Mutating a nanobody against a Streptomyces IS110 family transposase

The target is an IS110 family transposase from Streptomyces, possibly just one domain of it: MTQPTRPRHHPAAPSEDVVLGVATHKDAHVAAVATVTGARLDTRSFHATRNGYRKLLAWARSSGRLRRAGIECTGSYGAALTRYQHSEGITVIEVN

The starting nanobody, numbered sequentially along the chain: QVQLQESGGGLVQPGGSLRLSCAASGTIDPRSLLGWYRQAPGKERELVASIDGDGDAYYAESVEGRFTISRDNVKNTLYLQMNSLKPEDTAMYYCRDSIDESWGQGTQVTVSS

Predicted complex (target, then binder):
């Protein structure tokens, strides 16, 4: 019997360490949460607005103990998200 | 696999109304960020409106106050109510999940006297 594939909304156990990757776009941010060993747990999209940033971070923290974020910037679209995550105490690494 | 199909386009006079529908072939993730996009000839495709799983909506400045996006997760359907239509709204309209990279054929909206 094959193991079921993980659903898109399958947060890690509360004690599991996770990392966040975000691909930023003009209108939306596409985010993925993975274990520190690289297993992807969930992917979700959010508005590129302050309320969207808040929901993104809340979702990421509900997926496990958030250790760091990698933010892929396309032009300037990631700057506001980076400032928001810094203000919330997240270690952010910008990736180009 | 879920497929999205646009409908409801047509020819309408300035000031008129149309309601676009986007039917899914299966269950849409209720958390998904869904959107309507449009592309006029010779122009880039642009986001018109989007709605998240909580029902929070975003509108492009050019359509705010005139268009209303809504979703029905039971019927797996996304809607765009377009009121007070202007010639500048003439375009092919597409729906999609924000994560999906593919585009369907769309539905044509033409606003002309």
């Amino acid at each position: 019997m094959t193991q079921p594939t993980r659903p898109r909304h399958h947060p890690a156990a509360p004690s599991e360490d996770v990392v966040l990757g975000v691909a930023t776009h003009k209108d939306a941010h596409v985010a993925a949460v993975a274990t520190v060993t690289g297993a992807r747990l969930d992917t979700r999209s959010f508005h590129a607005t302050r309320n969207g940033y808040r929901k993104l971070l809340a979702w990421a923290r509900s997926s496990g103990r958030l250790r760091r974020a990698g933010i892929e910037c396309t032009g300037s679209y990631g700057a506001a998200l980076t400032r928001y995550q810094h203000s919330e105490g997240i270690t952010v690494i910008e990736v180009n | 696999q879920v497929q999205l199909q646009e409908s409801g386009g047509g020819l309408v006079q300035p000031g008129g109304s149309l309601r676009l529908s986007c039917a899914a072939s299966g269950t849409i993730d209720p958390r998904s960020l869904l959107g309507w996009y449009r592309q006029a000839p010779g122009k880039e495709r642009e986001l018109v409106a989007s709605i998240d799983g909580d029902g929070d909506a975003y509108y492009a400045e050019s359509v705010e106050g005139r268009f209303t996006i809504s979703r029905d997760n039971v019927k797996n359907t996304l809607y765009l109510q377009m009121n007070s239509l202007k010639p500048e709204d003439t375009a092919m309209y597409y729906c999609r999940d924000s994560i999906d990279e593919s585009w369907g054929q769309g539905t044509q909206v033409t606003v002309s006297s």

All structures and binding effects described here were computed, and none was measured.

The first trial, D29Q + D52Y + Y58T, was predicted to be very harmful, leaving no reliable binding pose. In the starting binder, D29 in CDR1 had no steady partner, while D52 and Y58 in CDR2 both lay against target H47. D52 also formed a salt bridge with target K55, which tyrosine cannot do, but the individual effects could not be separated.

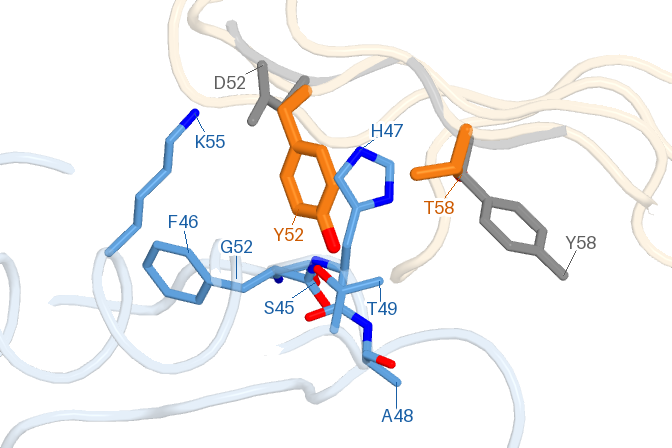
D52Y and Y58T overlaid on the earlier pose near target H47 and K55, with old side chains gray, new ones orange and target residues blue. Only one of the repeated predictions is pictured each time, with dashes for its possible hydrogen bonds; the description keeps to bonds found in a majority of the models.

D52N alone was predicted to destabilize the complex severely. Asparagine is nearly the same size as aspartate and could presumably still fit beside target H47, yet the model found no convincing pose. That suggests the negative charge facing target K55 was what mattered.

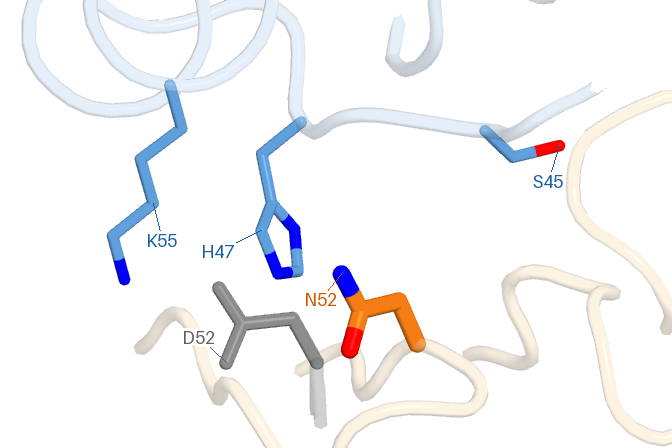
D52N with target S45, H47 and K55.

Next came D29E + S50D + D54E, with a strongly harmful predicted effect. In CDR2, S50 had hydrogen bonded to target H47, and D54 had paired with target K55. The glutamates kept their charges but were longer, and S50D put another acid into an already acidic loop. Crowding or repulsion may explain why no clear pose emerged.

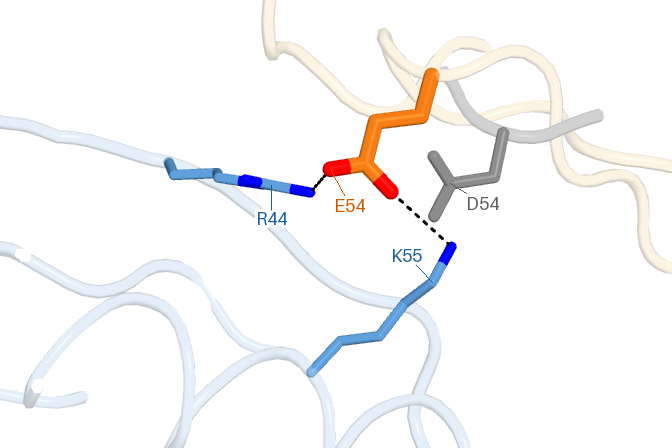
D54E with target R44 and K55.

D29S + L33F + D52Y was also predicted to be very harmful. L33 in CDR1 had rested on the target strand at S45, F46 and H47. This trial enlarged that side chain while removing the D52 salt bridge to target K55, and either could have cost the binder its defined pose.

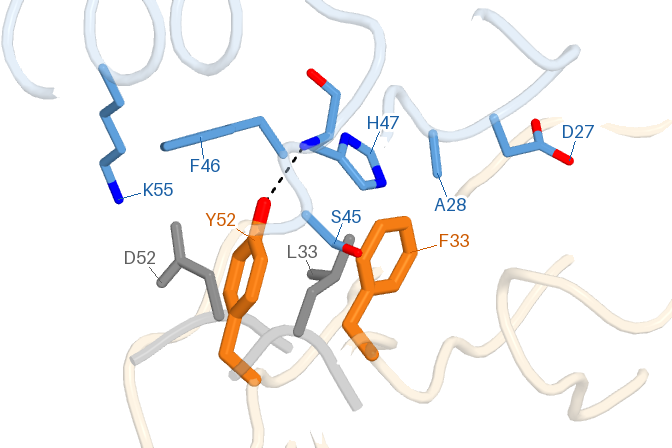
L33F and D52Y near target A28, S45, F46, H47 and K55.

For D56N, the prediction was a large destabilization. D56 in CDR2 had made a backbone hydrogen bond to target H47 and a salt bridge to target K55. Asparagine could in principle keep the hydrogen bond, so the lost charge was the likelier reason that the binder no longer docked convincingly.

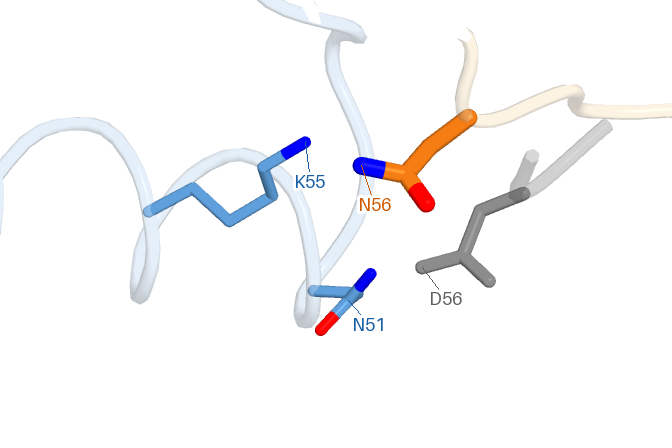
D56N with target N51 and K55.

L33F by itself was predicted to do great harm, and gave no dependable pose. The leucine had fitted against target S45, F46 and H47. Phenylalanine is just as hydrophobic, but its rigid ring was probably too large for that space.

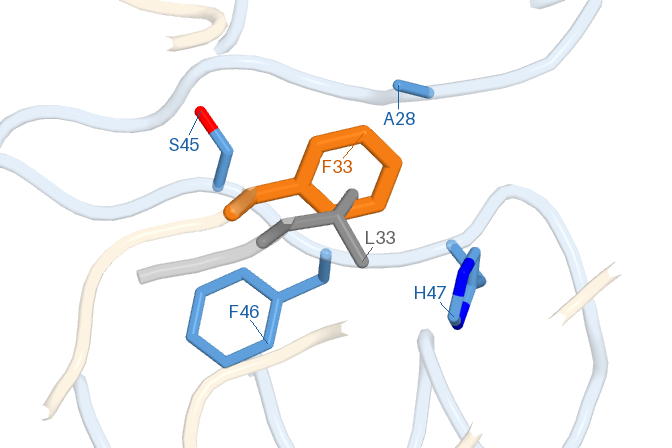
L33F with target A28, S45, F46 and H47.

R31K + L33V + D54P was predicted to be harmless, about level with the starting design, and was not kept. In CDR1, K31 retained the arginine's salt bridge to target D42 and contact with R44, lost target H9, and added a backbone-to-backbone hydrogen bond with target S45. V33 gave up target H47 but reached A28. P54 exchanged the salt bridge to target K55 for contact with R44. In CDR3, I99 picked up target H25 and V30, while S98 lost its hydrogen bond to target S45. Gains and losses apparently balanced.

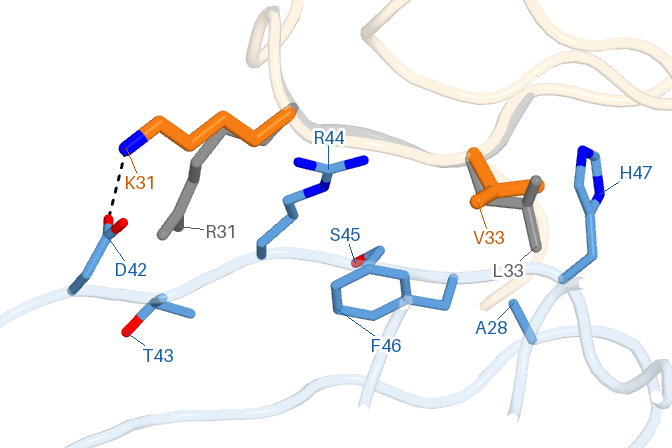
R31K and L33V near target A28, D42, R44 and S45, with the old binder overlaid on the new pose.

On its own, D54P was predicted to be highly destabilizing, with no credible pose. Proline removed the salt bridge to target K55 and would restrict the CDR2 backbone. Since it had been tolerated alongside R31K and L33V, those mutations seem to have compensated for it.

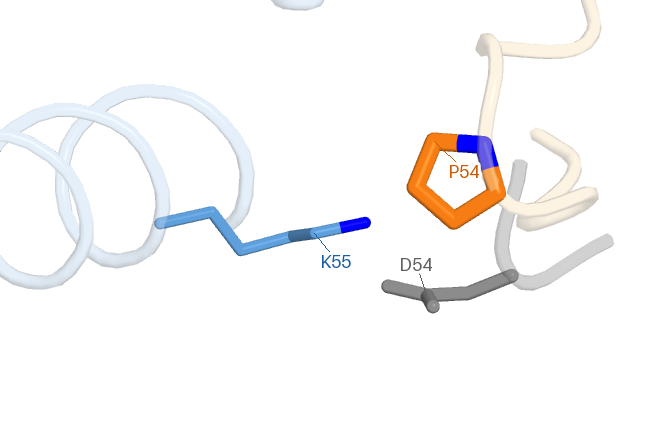
D54P with target K55.

L33V + A57T + Y58E was predicted to stabilize the complex and became the best design so far. V33 kept the leucine's contacts with target S45, F46 and H47, added A28, and made a backbone hydrogen bond to S45. A smaller, beta-branched side chain may have let CDR1 settle closer to that strand. In CDR2, T57 only grazed target H47, where alanine had made no steady contact, and E58 stayed against H47 while reaching target T49. Binder I99 also gained contact with target S45, and binder E101 hydrogen bonded to target H25. No mutation could be credited individually.

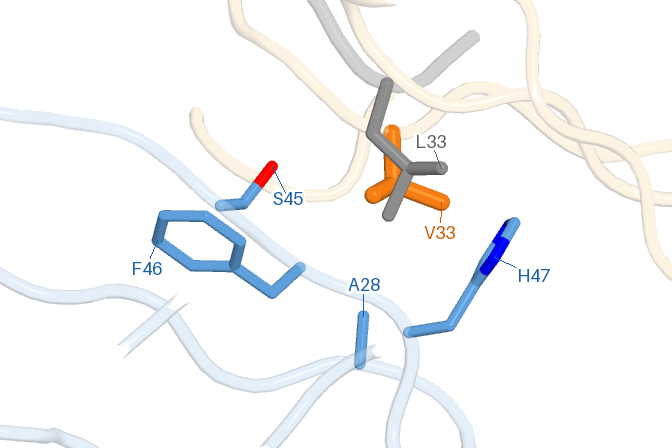
L33V with target A28, S45, F46 and H47.

On that new background, R31Q + D56N + S98G was predicted to be very harmful. R31 had been lying against target R44, D56 pairing with target K55, and S98 hydrogen bonding to target S45. Glycine has no hydroxyl to offer, and D56N had already been damaging alone, so it may have been enough to explain the loss of a clear pose.

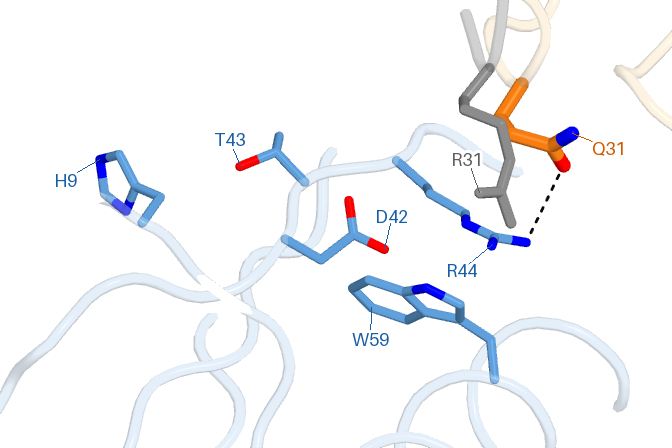
R31Q near target H9, D42 and R44.

With D54W + T57L + I99V, the complex was predicted to be much less stable, and its pose became uncertain. In the best design so far, D54 formed salt bridges with both target R44 and K55, T57 brushed H47, and I99 leaned on R44 and S45. Putting a bulky neutral ring between those basic residues was a plausible cause, though the shorter valine could also have lost contact.

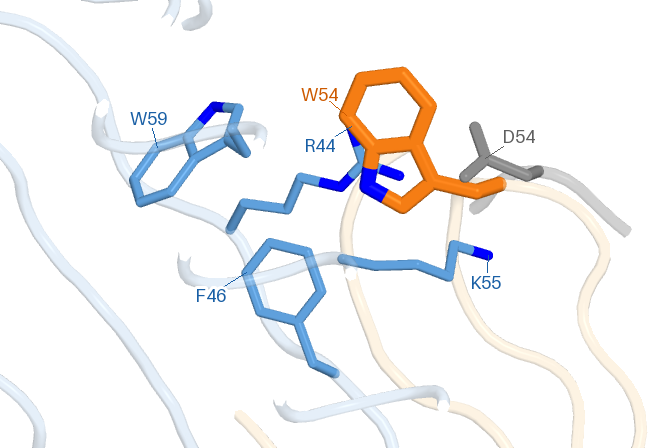
D54W overlaid on the earlier pose near target R44, F46, K55 and W59.

Severe harm was predicted for V33N + D54Y + D56A, which produced no trustworthy pose. Asparagine put a polar group where valine had nestled against target A28, S45, F46 and H47. The other mutations removed acids that had paired with target K55, so both packing and charge pairing probably suffered.

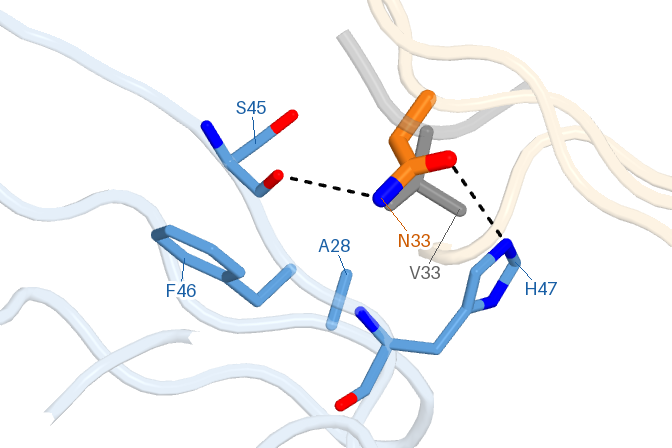
V33N with target A28, S45, F46 and H47.

I51M + D52R + E58S was predicted to destabilize the complex sharply. I51 in CDR2 had only skimmed target H47, whereas E58 had contacted H47 and T49. D52R replaced a partner of target K55 with a like charge, which was the most obvious suspect for the failure to dock convincingly.

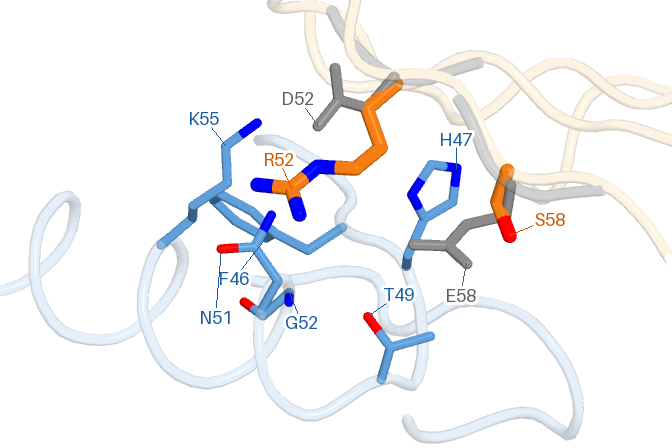
D52R and E58S overlaid on the earlier pose near target H47, T49 and K55.

T27Y was predicted to be harmless but no real improvement, and was not carried forward. T27 in CDR1 had no steady contact, while the tyrosine reached target P4, T5 and R6. That stretch near the N-terminus may be too flexible for touching it to add much.

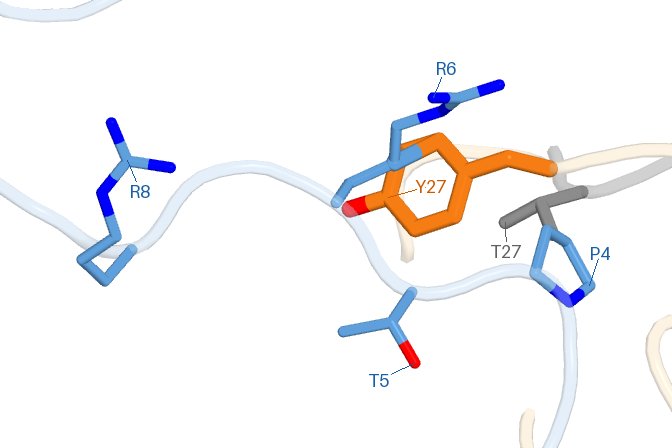
T27Y with target P4, T5, R6 and R8.

The prediction for I51L was harmful, though less drastically so. Leucine skimmed target H47 just as isoleucine had, and binder S50 gained packing against that histidine. Farther away, however, I99 lost target R44 and S45, and E101 lost its hydrogen bond to target H25. The local contacts did not explain this, although altered branching might have shifted how the binder sat.

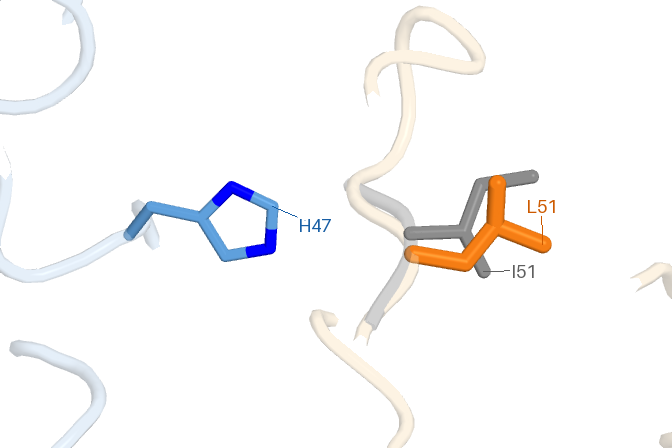
I51L with target H47.

R31Y was predicted to be helpful and gave a new best design so far. The arginine had by then been resting only on target R44, itself positively charged. Tyrosine kept that contact, added target R8, and made a backbone-to-backbone hydrogen bond with target S45. An aromatic ring can lie against arginines without repelling them, which likely suited this basic patch. Binder I99 also gained target T43, while E58 lost target T49 and E101 lost its hydrogen bond to target H25.

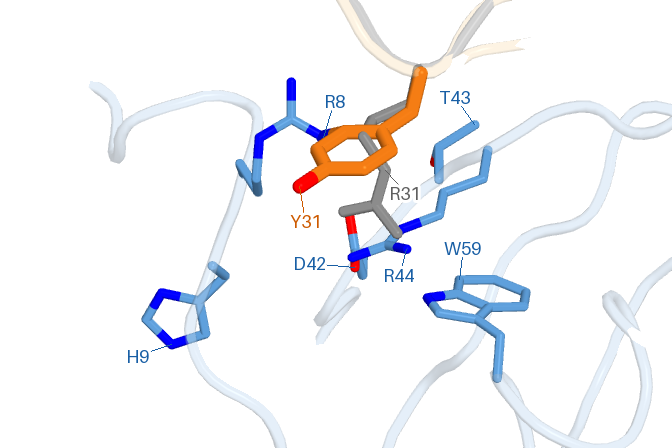
R31Y near target R8, H9, D42 and R44.

I99L was predicted to leave stability about unchanged, so isoleucine stayed. Leucine kept target R44 and S45 and traded T43 for R8 and V30. Binder D29 also met target H9, and binder D100 formed a salt bridge with target R8. This CDR3 position seemed to accept either hydrophobic shape.

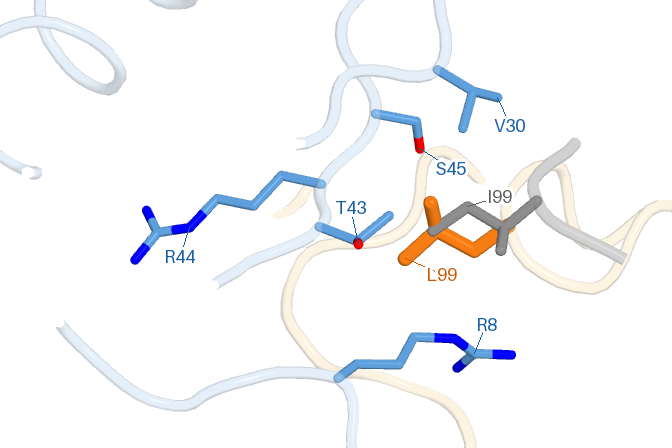
I99L with target R8, V30, T43, R44 and S45.

D29G + Y31R + S32D was predicted to destabilize the complex and was dropped. Glycine removed a salt bridge that D29 had by now formed with target R8. The restored R31 paired with target D42, but sat near the like charge of R44 and lacked the tyrosine's R8 contact and backbone bond to S45. D32, like serine, scarcely reached target S45. Binder D54 gained packing with target K55 and E58 with T49, but I99 exchanged T43, R44 and S45 for V30. The result agreed with a preference for tyrosine at 31, without isolating it.

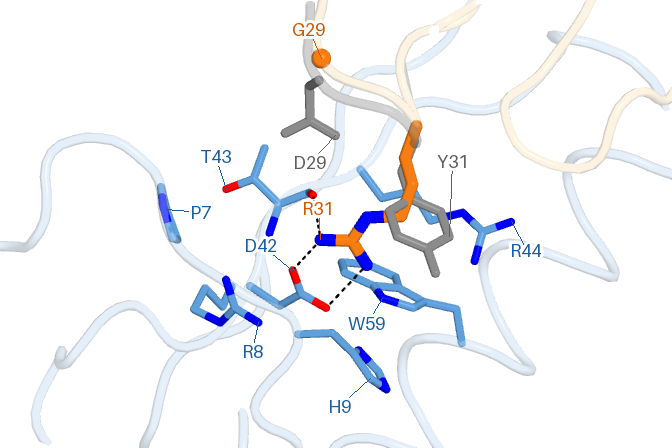
Y31R and D29G near target R8, H9, D42 and R44.

The best design overall carried R31Y + L33V + A57T + Y58E. It was predicted to be far better than the start, with moderate confidence in the modelled interface. Its sequence was: QVQLQESGGGLVQPGGSLRLSCAASGTIDPYSVLGWYRQAPGKERELVASIDGDGDTEYAESVEGRFTISRDNVKNTLYLQMNSLKPEDTAMYYCRDSIDESWGQGTQVTVSS

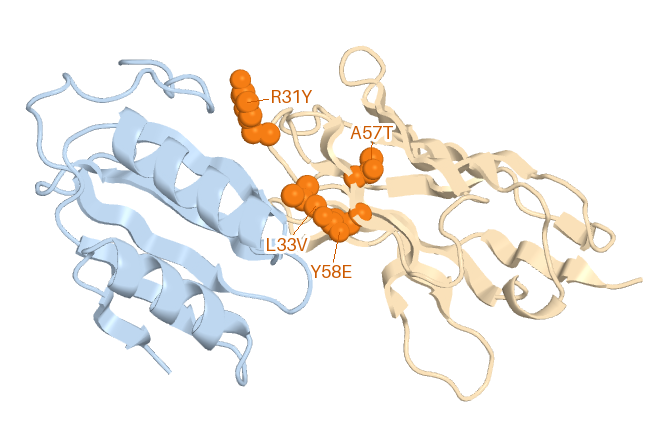
The final complex, with the target pale blue, the binder pale orange and the side chains that differ from the start as orange spheres.

The predictions favored a binder that lay along the target strand from T43 to H47 and presented acids to K55 on the nearby helix. Binder D52, D54 and D56 supplied those acids, and removing any one alone was very harmful. Even asparagine did not substitute at 52 or 56, and proline at 54 was tolerated only with accompanying CDR1 mutations.

Along the strand, the predictions favored a compact aliphatic residue at binder position 33, an aromatic tyrosine at 31 against target R8 and R44, and isoleucine or leucine at 99. Target S45 made hydrogen bonds with the backbone of binder 31 and 33 and with S98. Target H47 was met by a hydrogen bond from binder S50 and contact from D52 and E58. Binder D29 paired with target R8, and framework Y37 and L47 met target D27, although the value of those contacts was not tested separately.

The predictions argued against neutralizing or reversing the CDR2 acids, placing phenylalanine at 33, or swapping I51 for leucine. Extra contact with the target's N-terminal stretch from binder position 27 brought no predicted benefit.